Side-chain replacements in a minibinder against a Desulfobacteraceae 2Fe-2S iron-sulfur cluster binding domain-containing protein

Target sequence: MIEIFINGKPIACKEKQTVLEAARSNNIDIPHLCYHPALKPSGACRVCGVEATSPSGRQTVMLSCLLKVKPGLKVLTDSPMVNAHRQTAFERLIQLAPHARRIRELAQRYHVELPPEPDECIRCRLCIRVCHEIVKAGALKMEKTAAGGRVVKGDGQCIGCGTCANICPTDVIKVTDKDNVRTVSIQGETIGQLPLARCEACGRMFATADFLNRVSHINPEHPDTKEHHNLCPACIKLMSTRARTEKAHLKK

Starting binder, 93 residues: SKLLKKYTKQTRDIADDILEEAEIESLYTEEVRKLYDIASKKDALSKEELRKLLKDIIKVLNKKIKKSSGIMRDHFEFKLDMILDIYDKIFNN

The two are predicted to dock like this:
Amino acid sequence: MIEIFINGKPIACKEKQTVLEAARSNNIDIPHLCYHPALKPSGACRVCGVEATSPSGRQTVMLSCLLKVKPGLKVLTDSPMVNAHRQTAFERLIQLAPHARRIRELAQRYHVELPPEPDECIRCRLCIRVCHEIVKAGALKMEKTAAGGRVVKGDGQCIGCGTCANICPTDVIKVTDKDNVRTVSIQGETIGQLPLARCEACGRMFATADFLNRVSHINPEHPDTKEHHNLCPACIKLMSTRARTEKAHLKK
Amino acid sequence: SKLLKKYTKQTRDIADDILEEAEIESLYTEEVRKLYDIASKKDALSKEELRKLLKDIIKVLNKKIKKSSGIMRDHFEFKLDMILDIYDKIFNN
């Protein structure tokens, strides 16, 4: 048996045991991802770092899965040097695997702050600008965050047109039609949730009532043709081939 | 003596650890393995045999430290400190 000191506490260890193994056998917590008892340790994840004191008194961070126990070895599992090493190790891992839930959960357990999970938005503001300047609904805005901003529901009312989703260069805005309701969302946040209207000719769900009201307001040329405003574009084309008129046309 | 047997064992254990760590980083060295194989036949090396082994290990460690970086360099530097401590305890009273 060999005696070492972990966090000032004497620990009896077997020869050839690693510091990580000795800590685990004595219920001393050291983070690890790549350690497995059936495999030789590799040090690949680097999160198992501990502060070891050399015989000359020099303090350095060592990978506890590779550090073999020696008589009188002094180790700290929680120190400024260990915390700095852990920060670097987790940052490296999250660059390799930005969405890895296990890495993020382990970092949180050991109080390592990581950048937020990437949301695929490039912060171009096209969705906000088209909704404000063209659609004139103002349903989106930029909210300040530590990562430079996030697109959220704005002060205006979404009309369910879907234009923001069509213009998004990285496809982070979703339009979902389910149970006669259109939901416009970004990264799980609901921007608008609106009932769909059916085409009066073919019965196909094709737009929201709020969108159709907006379009009828923009093109009021023939009041009687407003009564046919709920026709899908395909049916409008079919109806207009006979009359060759613009009376039943809808505008976006 | 009892003291030389103790330090012979400690030195061999450190040499084994160096070989294992060098293999992990693909920094394997034939010099350490060769010296360990020669010295492993005795329970206790003479004082002069142990001096030679310690000096040869220091030479190999300095080479590994020069060629390594990051955390594995820190591991080799830690081993160097351990070897130097053994040397001082035997030869510098």
């Amino acid at each position: 048996m060999i005696e070492i000191f972990i966090n000032g506490k004497p620990i009896a260890c077997k020869e050839k045991q690693t510091v990580l193994e000795a800590a685990r056998s004595n219920n001393i917590d050291i983070p690890h991802l790549c350690y497995h008892p059936a495999l030789k340790p590799s040090g690949a994840c680097r999160v198992c770092g501990v502060e070891a004191t050399s015989p000359s008194g020099r303090q350095t961070v060592m990978l506890s899965c590779l550090l073999k126990v020696k008589p009188g070895l002094k180790v700290l599992t929680d120190s400024p040097m260990v915390n700095a090493h852990r920060q670097t190790a987790f940052e490296r891992l999250i660059q390799l695997a930005p969405h890895a839930r296990r890495i993020r959960e382990l970092a949180q357990r050991y109080h390592v702050e990581l950048p937020p999970e990437p949301d695929e938005c490039i912060r171009c503001r096209l969705c906000i600008r088209v909704c404000h300047e063209i659609v004139k609904a103002g349903a989106l805005k930029m909210e300040k965050t530590a990562a430079g901003g996030r697109v959220v529901k704005g002060d205006g009312q979404c009309i369910g047109c879907g234009t923001c989703a069509n213009i998004c260069p990285t496809d982070v805005i979703k339009v979902t039609d389910k149970d006669n309701v259109r939901t416009v969302s970004i990264q799980g946040e609901t921007i608008g949730q609106l009932p769909l209207a059916r085409c009066e000719a073919c019965g196909r769900m094709f737009a929201t009532a709020d969108f159709l009201n907006r379009v009828s307001h923009i093109n009021p040329e023939h009041p009687d043709t407003k009564e046919h405003h709920n026709l899908c574009p395909a049916c409008i084309k079919l109806m207009s081939t006979r009359a060759r008129t613009e009376k039943a046309h809808l505008k976006k | 003596s009892k003291l030389l047997k103790k330090y012979t064992k400690q030195t061999r254990d450190i040499a084994d650890d160096i070989l294992e760590e060098a293999e992990i980083e693909s920094l394997y060295t034939e010099e350490v393995r060769k010296l360990y194989d020669i010295a492993s036949k005795k329970d206790a090396l003479s004082k002069e045999e142990l001096r030679k082994l310690l000096k040869d290990i220091i030479k190999v460690l300095n080479k590994k430290i020069k060629k390594s970086s990051g955390i594995m360099r820190d591991h080799f530097e830690f081993k160097l400190d351990m070897i130097l401590d053994i040397y001082d305890k035997i030869f510098n009273n």

The site on this 2Fe-2S protein consisted of strands and loops, with a hydrophobic patch around Val61, Met62, Leu63 and Leu66. Binder helix 4 lay across that patch and reached the target's Ser54–Pro55–Ser56 segment and Arg58. Binder helix 1 made mostly charged contacts, with target Glu15, Lys16, Lys68 and Lys70. All structures and binding outcomes here are predictions, with no affinity measurements behind them. Each mutant was made from and compared with the reference, the best design up to that point.

The first mutant combined p.Phe78Ile and p.Asp81Asn in helix 4. Phe78 had nestled among target Ala52, Thr53, Ser54, Thr60, Met62 and Leu73, while Asp81 had hydrogen-bonded to target Ser54 and Ser56. The predicted effect was strongly negative, and the model could not place the binder reliably. Isoleucine may have been unable to fill the space of the aromatic ring, but its effect could not be separated from the loss of charge at position 81.

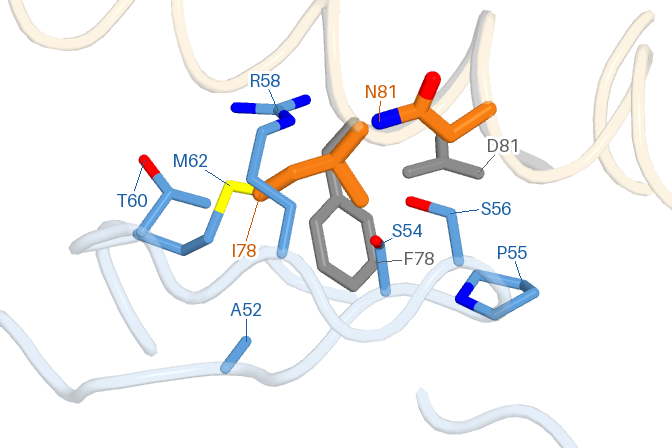
Binder p.Phe78Ile and p.Asp81Asn in the starting design's pose, with old side chains gray, new ones orange, and target Ala52, Ser54, Ser56, Thr60 and Met62 among the residues in blue. Throughout, dashed lines are the polar contacts of just the one model drawn; some don't hold up in repeat predictions, and the text doesn't count them.

Next, p.Asp81Glu lengthened the acidic side chain that had bonded to the two target serines. It was predicted to be neutral and was not kept. Glu81 retained both hydrogen bonds and formed a salt bridge with target Arg58, while binder Glu77 lost its own bridge to that arginine and binder Ile71 gained contact with target Met62. Trading one ion pair for another probably brought little net change.

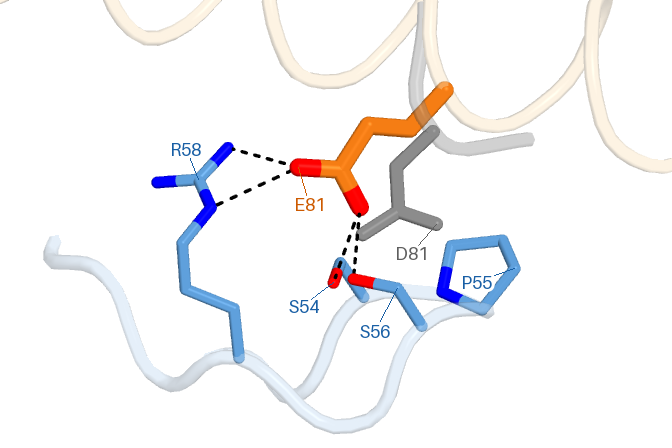
Binder p.Asp81Glu beside target Ser54, Pro55, Ser56 and Arg58.

Another mutant paired p.Asp13Tyr in helix 1 with p.His75Phe in helix 4. Asp13 had formed a salt bridge with target Lys16. His75 had rested against target Met62, Leu63 and Leu66 and hydrogen-bonded to the Leu63 backbone. This mutant ranked far lower, and no dependable binding geometry emerged. Tyrosine lacks the negative charge and the phenylalanine ring cannot make that hydrogen bond, so either replacement could have been responsible.

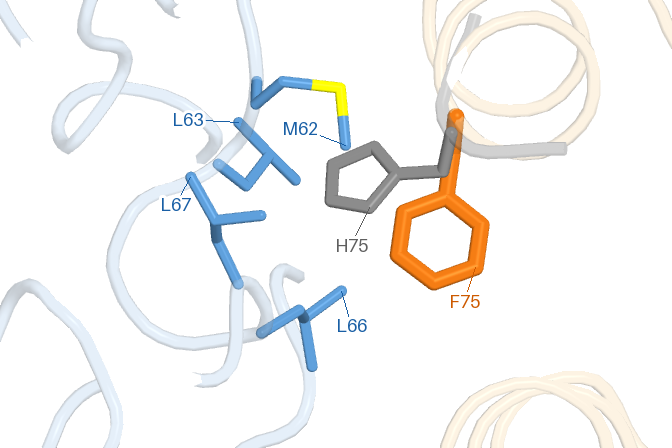
Binder p.His75Phe with target Met62, Leu63, Leu66 and Leu67.

The replacement p.His75Val changed only that histidine, which had combined hydrophobic contact with a bond to the target backbone. It was predicted to be deleterious, and the binder's placement was uncertain. Valine is shorter and nonpolar, so it presumably could supply neither the ring's reach nor its hydrogen bond.

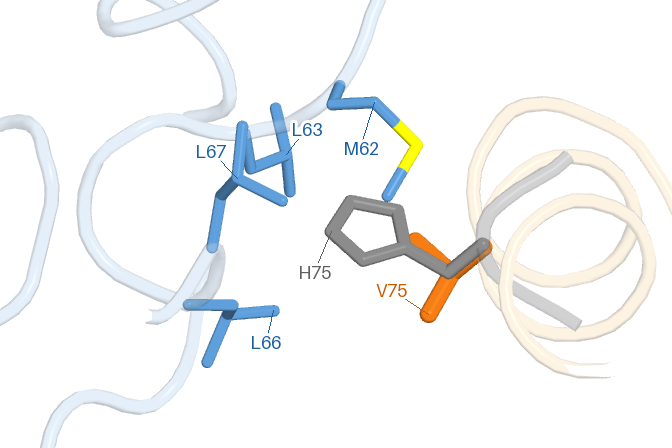
Binder p.His75Val with target Met62, Leu63, Leu66 and Leu67.

With p.Asp81Val, a nonpolar residue took the place of the aspartate bonded to target Ser54 and Ser56. By the model, this mutant was much less likely to bind, and the starting design remained the reference. There was no trustworthy complex to inspect. Besides giving up the hydrogen bonds, valine branches at its beta carbon, a shape that suits helices poorly and may have fitted badly against the target here.

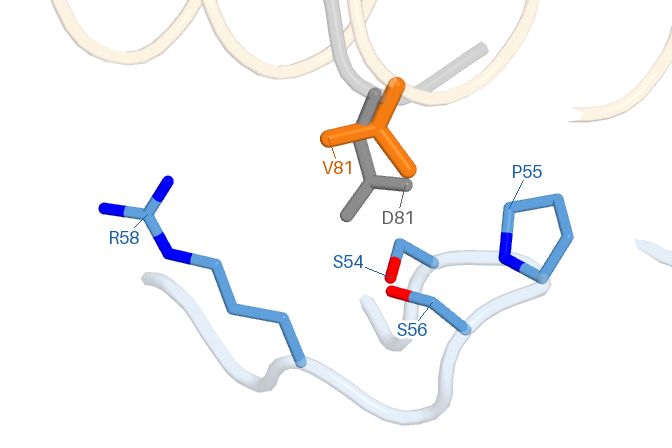
Binder p.Asp81Val near target Ser54, Pro55, Ser56 and Arg58.

Also in helix 4, p.Asp74Asn altered a residue that had only grazed target Thr60, Val61 and Met62. The mutant was predicted to bind more tightly and became the reference. Asn74 hydrogen-bonded to target Thr60 and to the backbone of Val61. An amide can donate hydrogen bonds where a carboxylate only accepts them, and it costs less to remove from water, which likely suited this target strand.

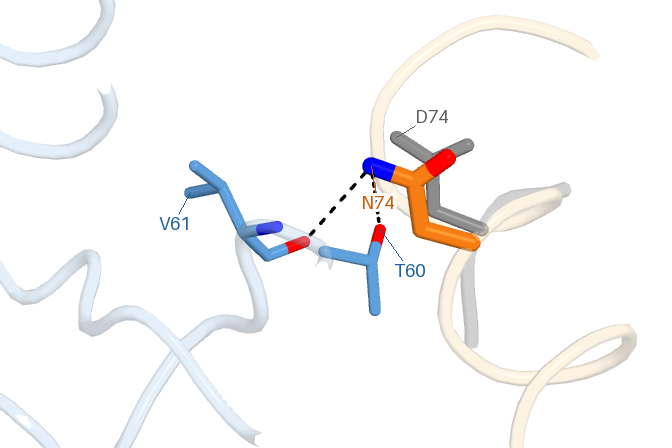
Binder p.Asp74Asn beside target Thr60 and Val61.

The replacement p.Lys79Tyr changed a helix 4 lysine that had made no persistent contact with the target. The predicted effect was positive, and Tyr79 was carried forward. The tyrosine only brushed target Met62, Leu66 and Lys70. Elsewhere, binder Ile24 gained contact with target Ser42, while binder Asp17 and Met72 lost their packing against target Lys68 and Leu66, respectively. A salt bridge from binder Glu23 to target Lys40 also disappeared. These shifts did not clearly explain the gain, though removing a positive charge near target Lys70 may have helped.

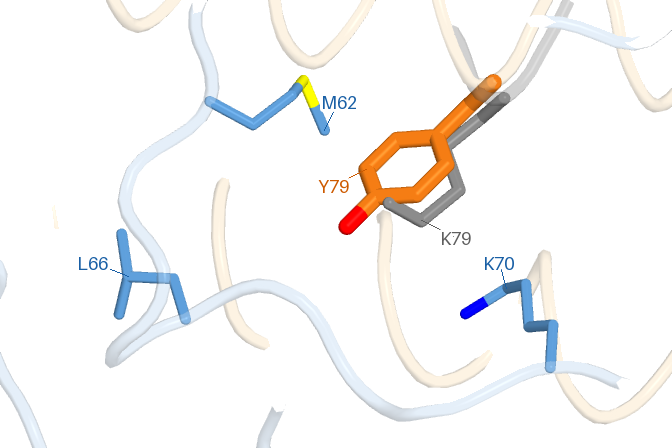
Binder p.Lys79Tyr with target Met62, Leu66 and Lys70.

The following mutant carried p.Asp17Val and p.Asp81His. In helix 1, Asp17 had formed salt bridges with target Lys68 and Lys70. Asp81 had bonded to target Ser54 and Ser56, including the Ser56 backbone. The pair was predicted to be strongly deleterious and was dropped. The model found no reliable arrangement of the two chains. Losing two acids beside basic target residues, or fitting a ring at position 81, might have been costly, but neither replacement was tested alone.

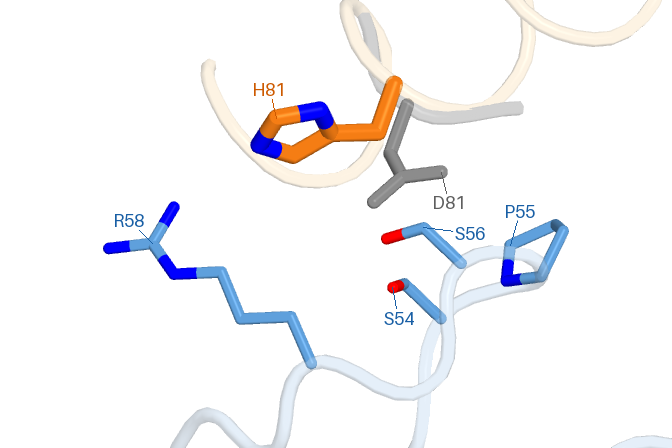
Binder p.Asp81His near target Ser54, Pro55, Ser56 and Arg58.

In helix 1, p.Asp16Glu extended a side chain that had formed a salt bridge with the target's Lys16. The mutant ranked higher and became the reference. Glu16 kept that bridge, and the one between binder Glu23 and target Lys40 returned. Glutamate favors helices more than aspartate does, so a steadier helix 1 was a plausible reason.

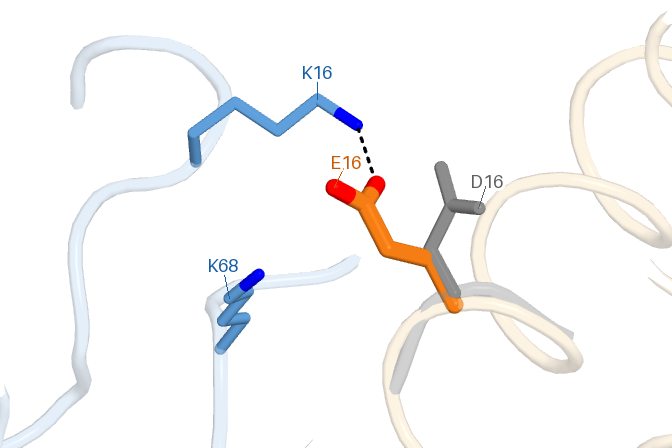
Binder p.Asp16Glu with target Lys16 and Lys68.

That position changed again in a mutant combining p.Glu16Leu with p.Lys64Leu in helix 3. Glu16 had paired with target Lys16, whereas Lys64 had no regular partner on the target. The combination was predicted to be beneficial, and both leucines were retained. Neither stayed in touch with the target, so the contacts did not account for the result, and the salt bridge at position 16 appeared dispensable. Leucine also favors helices and may have stabilized the binder's own fold, though neither replacement could be credited individually.

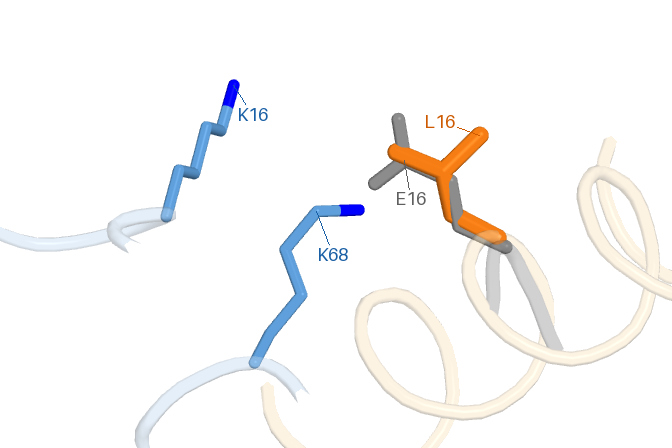
Binder p.Glu16Leu with target Lys16 and Lys68.

Farther along helix 4, p.Asp85Leu replaced an aspartate that had leaned on target Pro55. Predicted binding was essentially unchanged, and the reference stood. Leu85 met the same proline, but binder Asp81 lost its packing against target Pro55 and Ser56 and its bond to the Ser56 backbone. Any benefit of a nonpolar partner for the proline may have been offset by those losses.

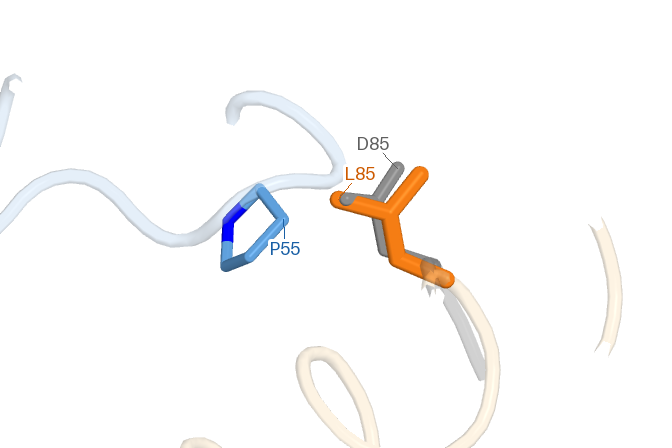
Binder p.Asp85Leu beside target Pro55.

The replacement p.Asp17Tyr removed the helix 1 acid that had lain against target Lys68 and paired with the charges of both Lys68 and Lys70. The mutant ranked about level with the reference and was not adopted. Tyr17 still touched Lys68 but made neither salt bridge. Those bridges may have been worth little, or contact between the ring and the lysine's hydrocarbon chain may have compensated.

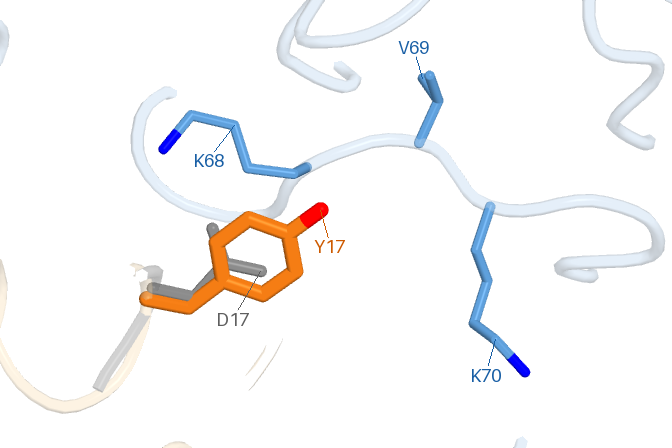
Binder p.Asp17Tyr with target Lys68, Val69 and Lys70.

One helical turn away, p.Glu21Leu changed a residue that had scarcely reached target Leu66. It was predicted to be neutral, so Glu21 stayed. Leu21 did settle against Leu66, but the added hydrophobic contact was apparently too minor to matter.

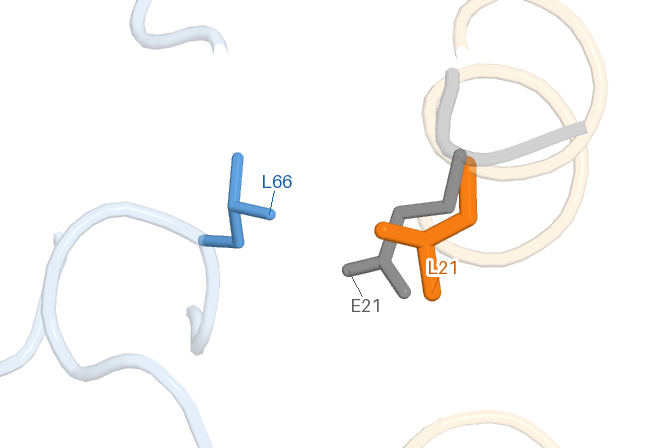
Binder p.Glu21Leu beside target Leu66.

In p.Asp81Leu, the outgoing aspartate had touched target Ser54, Pro55 and Ser56, hydrogen-bonded to both serines and formed a salt bridge with Arg58. The mutant was predicted to bind about as well as the reference and was not kept. Leu81 lay against target Ser54 and Arg58 with none of those polar bonds, so packing could apparently substitute for them. Valine's poor result therefore seemed more a matter of shape than of lost polarity, although valine had been tried in an earlier background that may have been less tolerant.

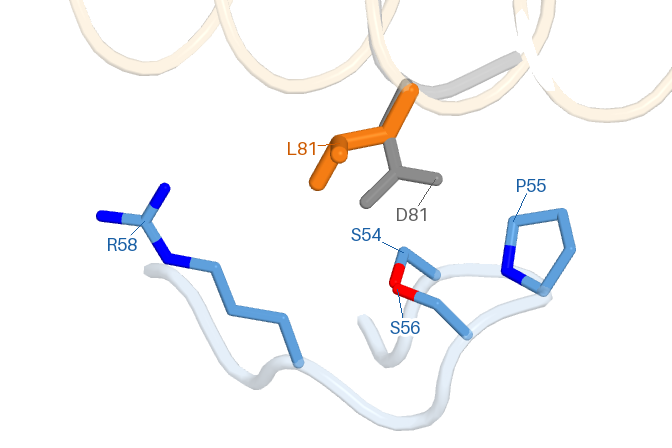
Binder p.Asp81Leu near target Ser54, Pro55, Ser56 and Arg58.

The best design overall carried p.Asp16Leu, p.Lys64Leu, p.Asp74Asn and p.Lys79Tyr relative to the start. It ranked far higher than the starting design, and its interface was predicted with confidence.

Final binder: SKLLKKYTKQTRDIALDILEEAEIESLYTEEVRKLYDIASKKDALSKEELRKLLKDIIKVLNKLIKKSSGIMRNHFEFYLDMILDIYDKIFNN

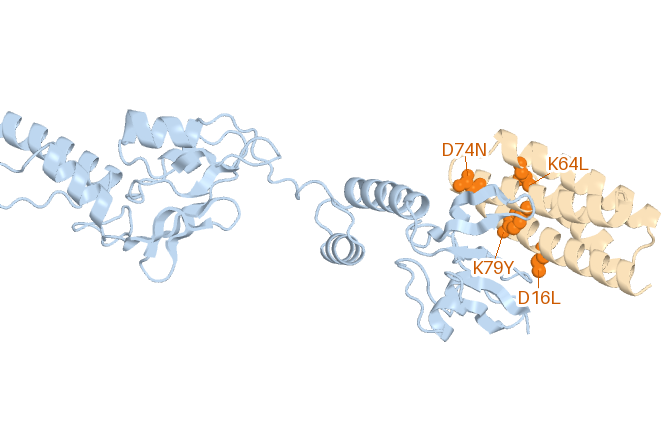
The whole final complex, with the target pale blue, the binder pale orange and side chains that differ from the start as orange spheres.

Against this target, the predictions favored an interface carried by binder helix 4. Nonpolar Ile71 and Met72 covered the target's hydrophobic patch, and the ring of Phe78 sat among target Ala52, Met62 and Leu73, although Phe78 was never replaced alone. Binder Asn74 and His75 supplied polar groups that bonded to the target backbone at Val61 and Leu63, and were preferred over aspartate and valine, respectively. Binder position 81 accepted aspartate, glutamate or leucine, and tyrosine was preferred over lysine at 79.

Helix 1 appeared more forgiving. Its Lys9, Asp17 and Glu20 met opposite charges on the target, yet tyrosine was tolerated at 17. Helix-friendly residues were favored at binder position 16, either glutamate or leucine together with Leu64, while leucine at 21 or 85 brought no predicted gain. The model argued for avoiding valine at binder position 75 or 81, as well as the combinations of Ile78 with Asn81, Tyr13 with Phe75, and Val17 with His81.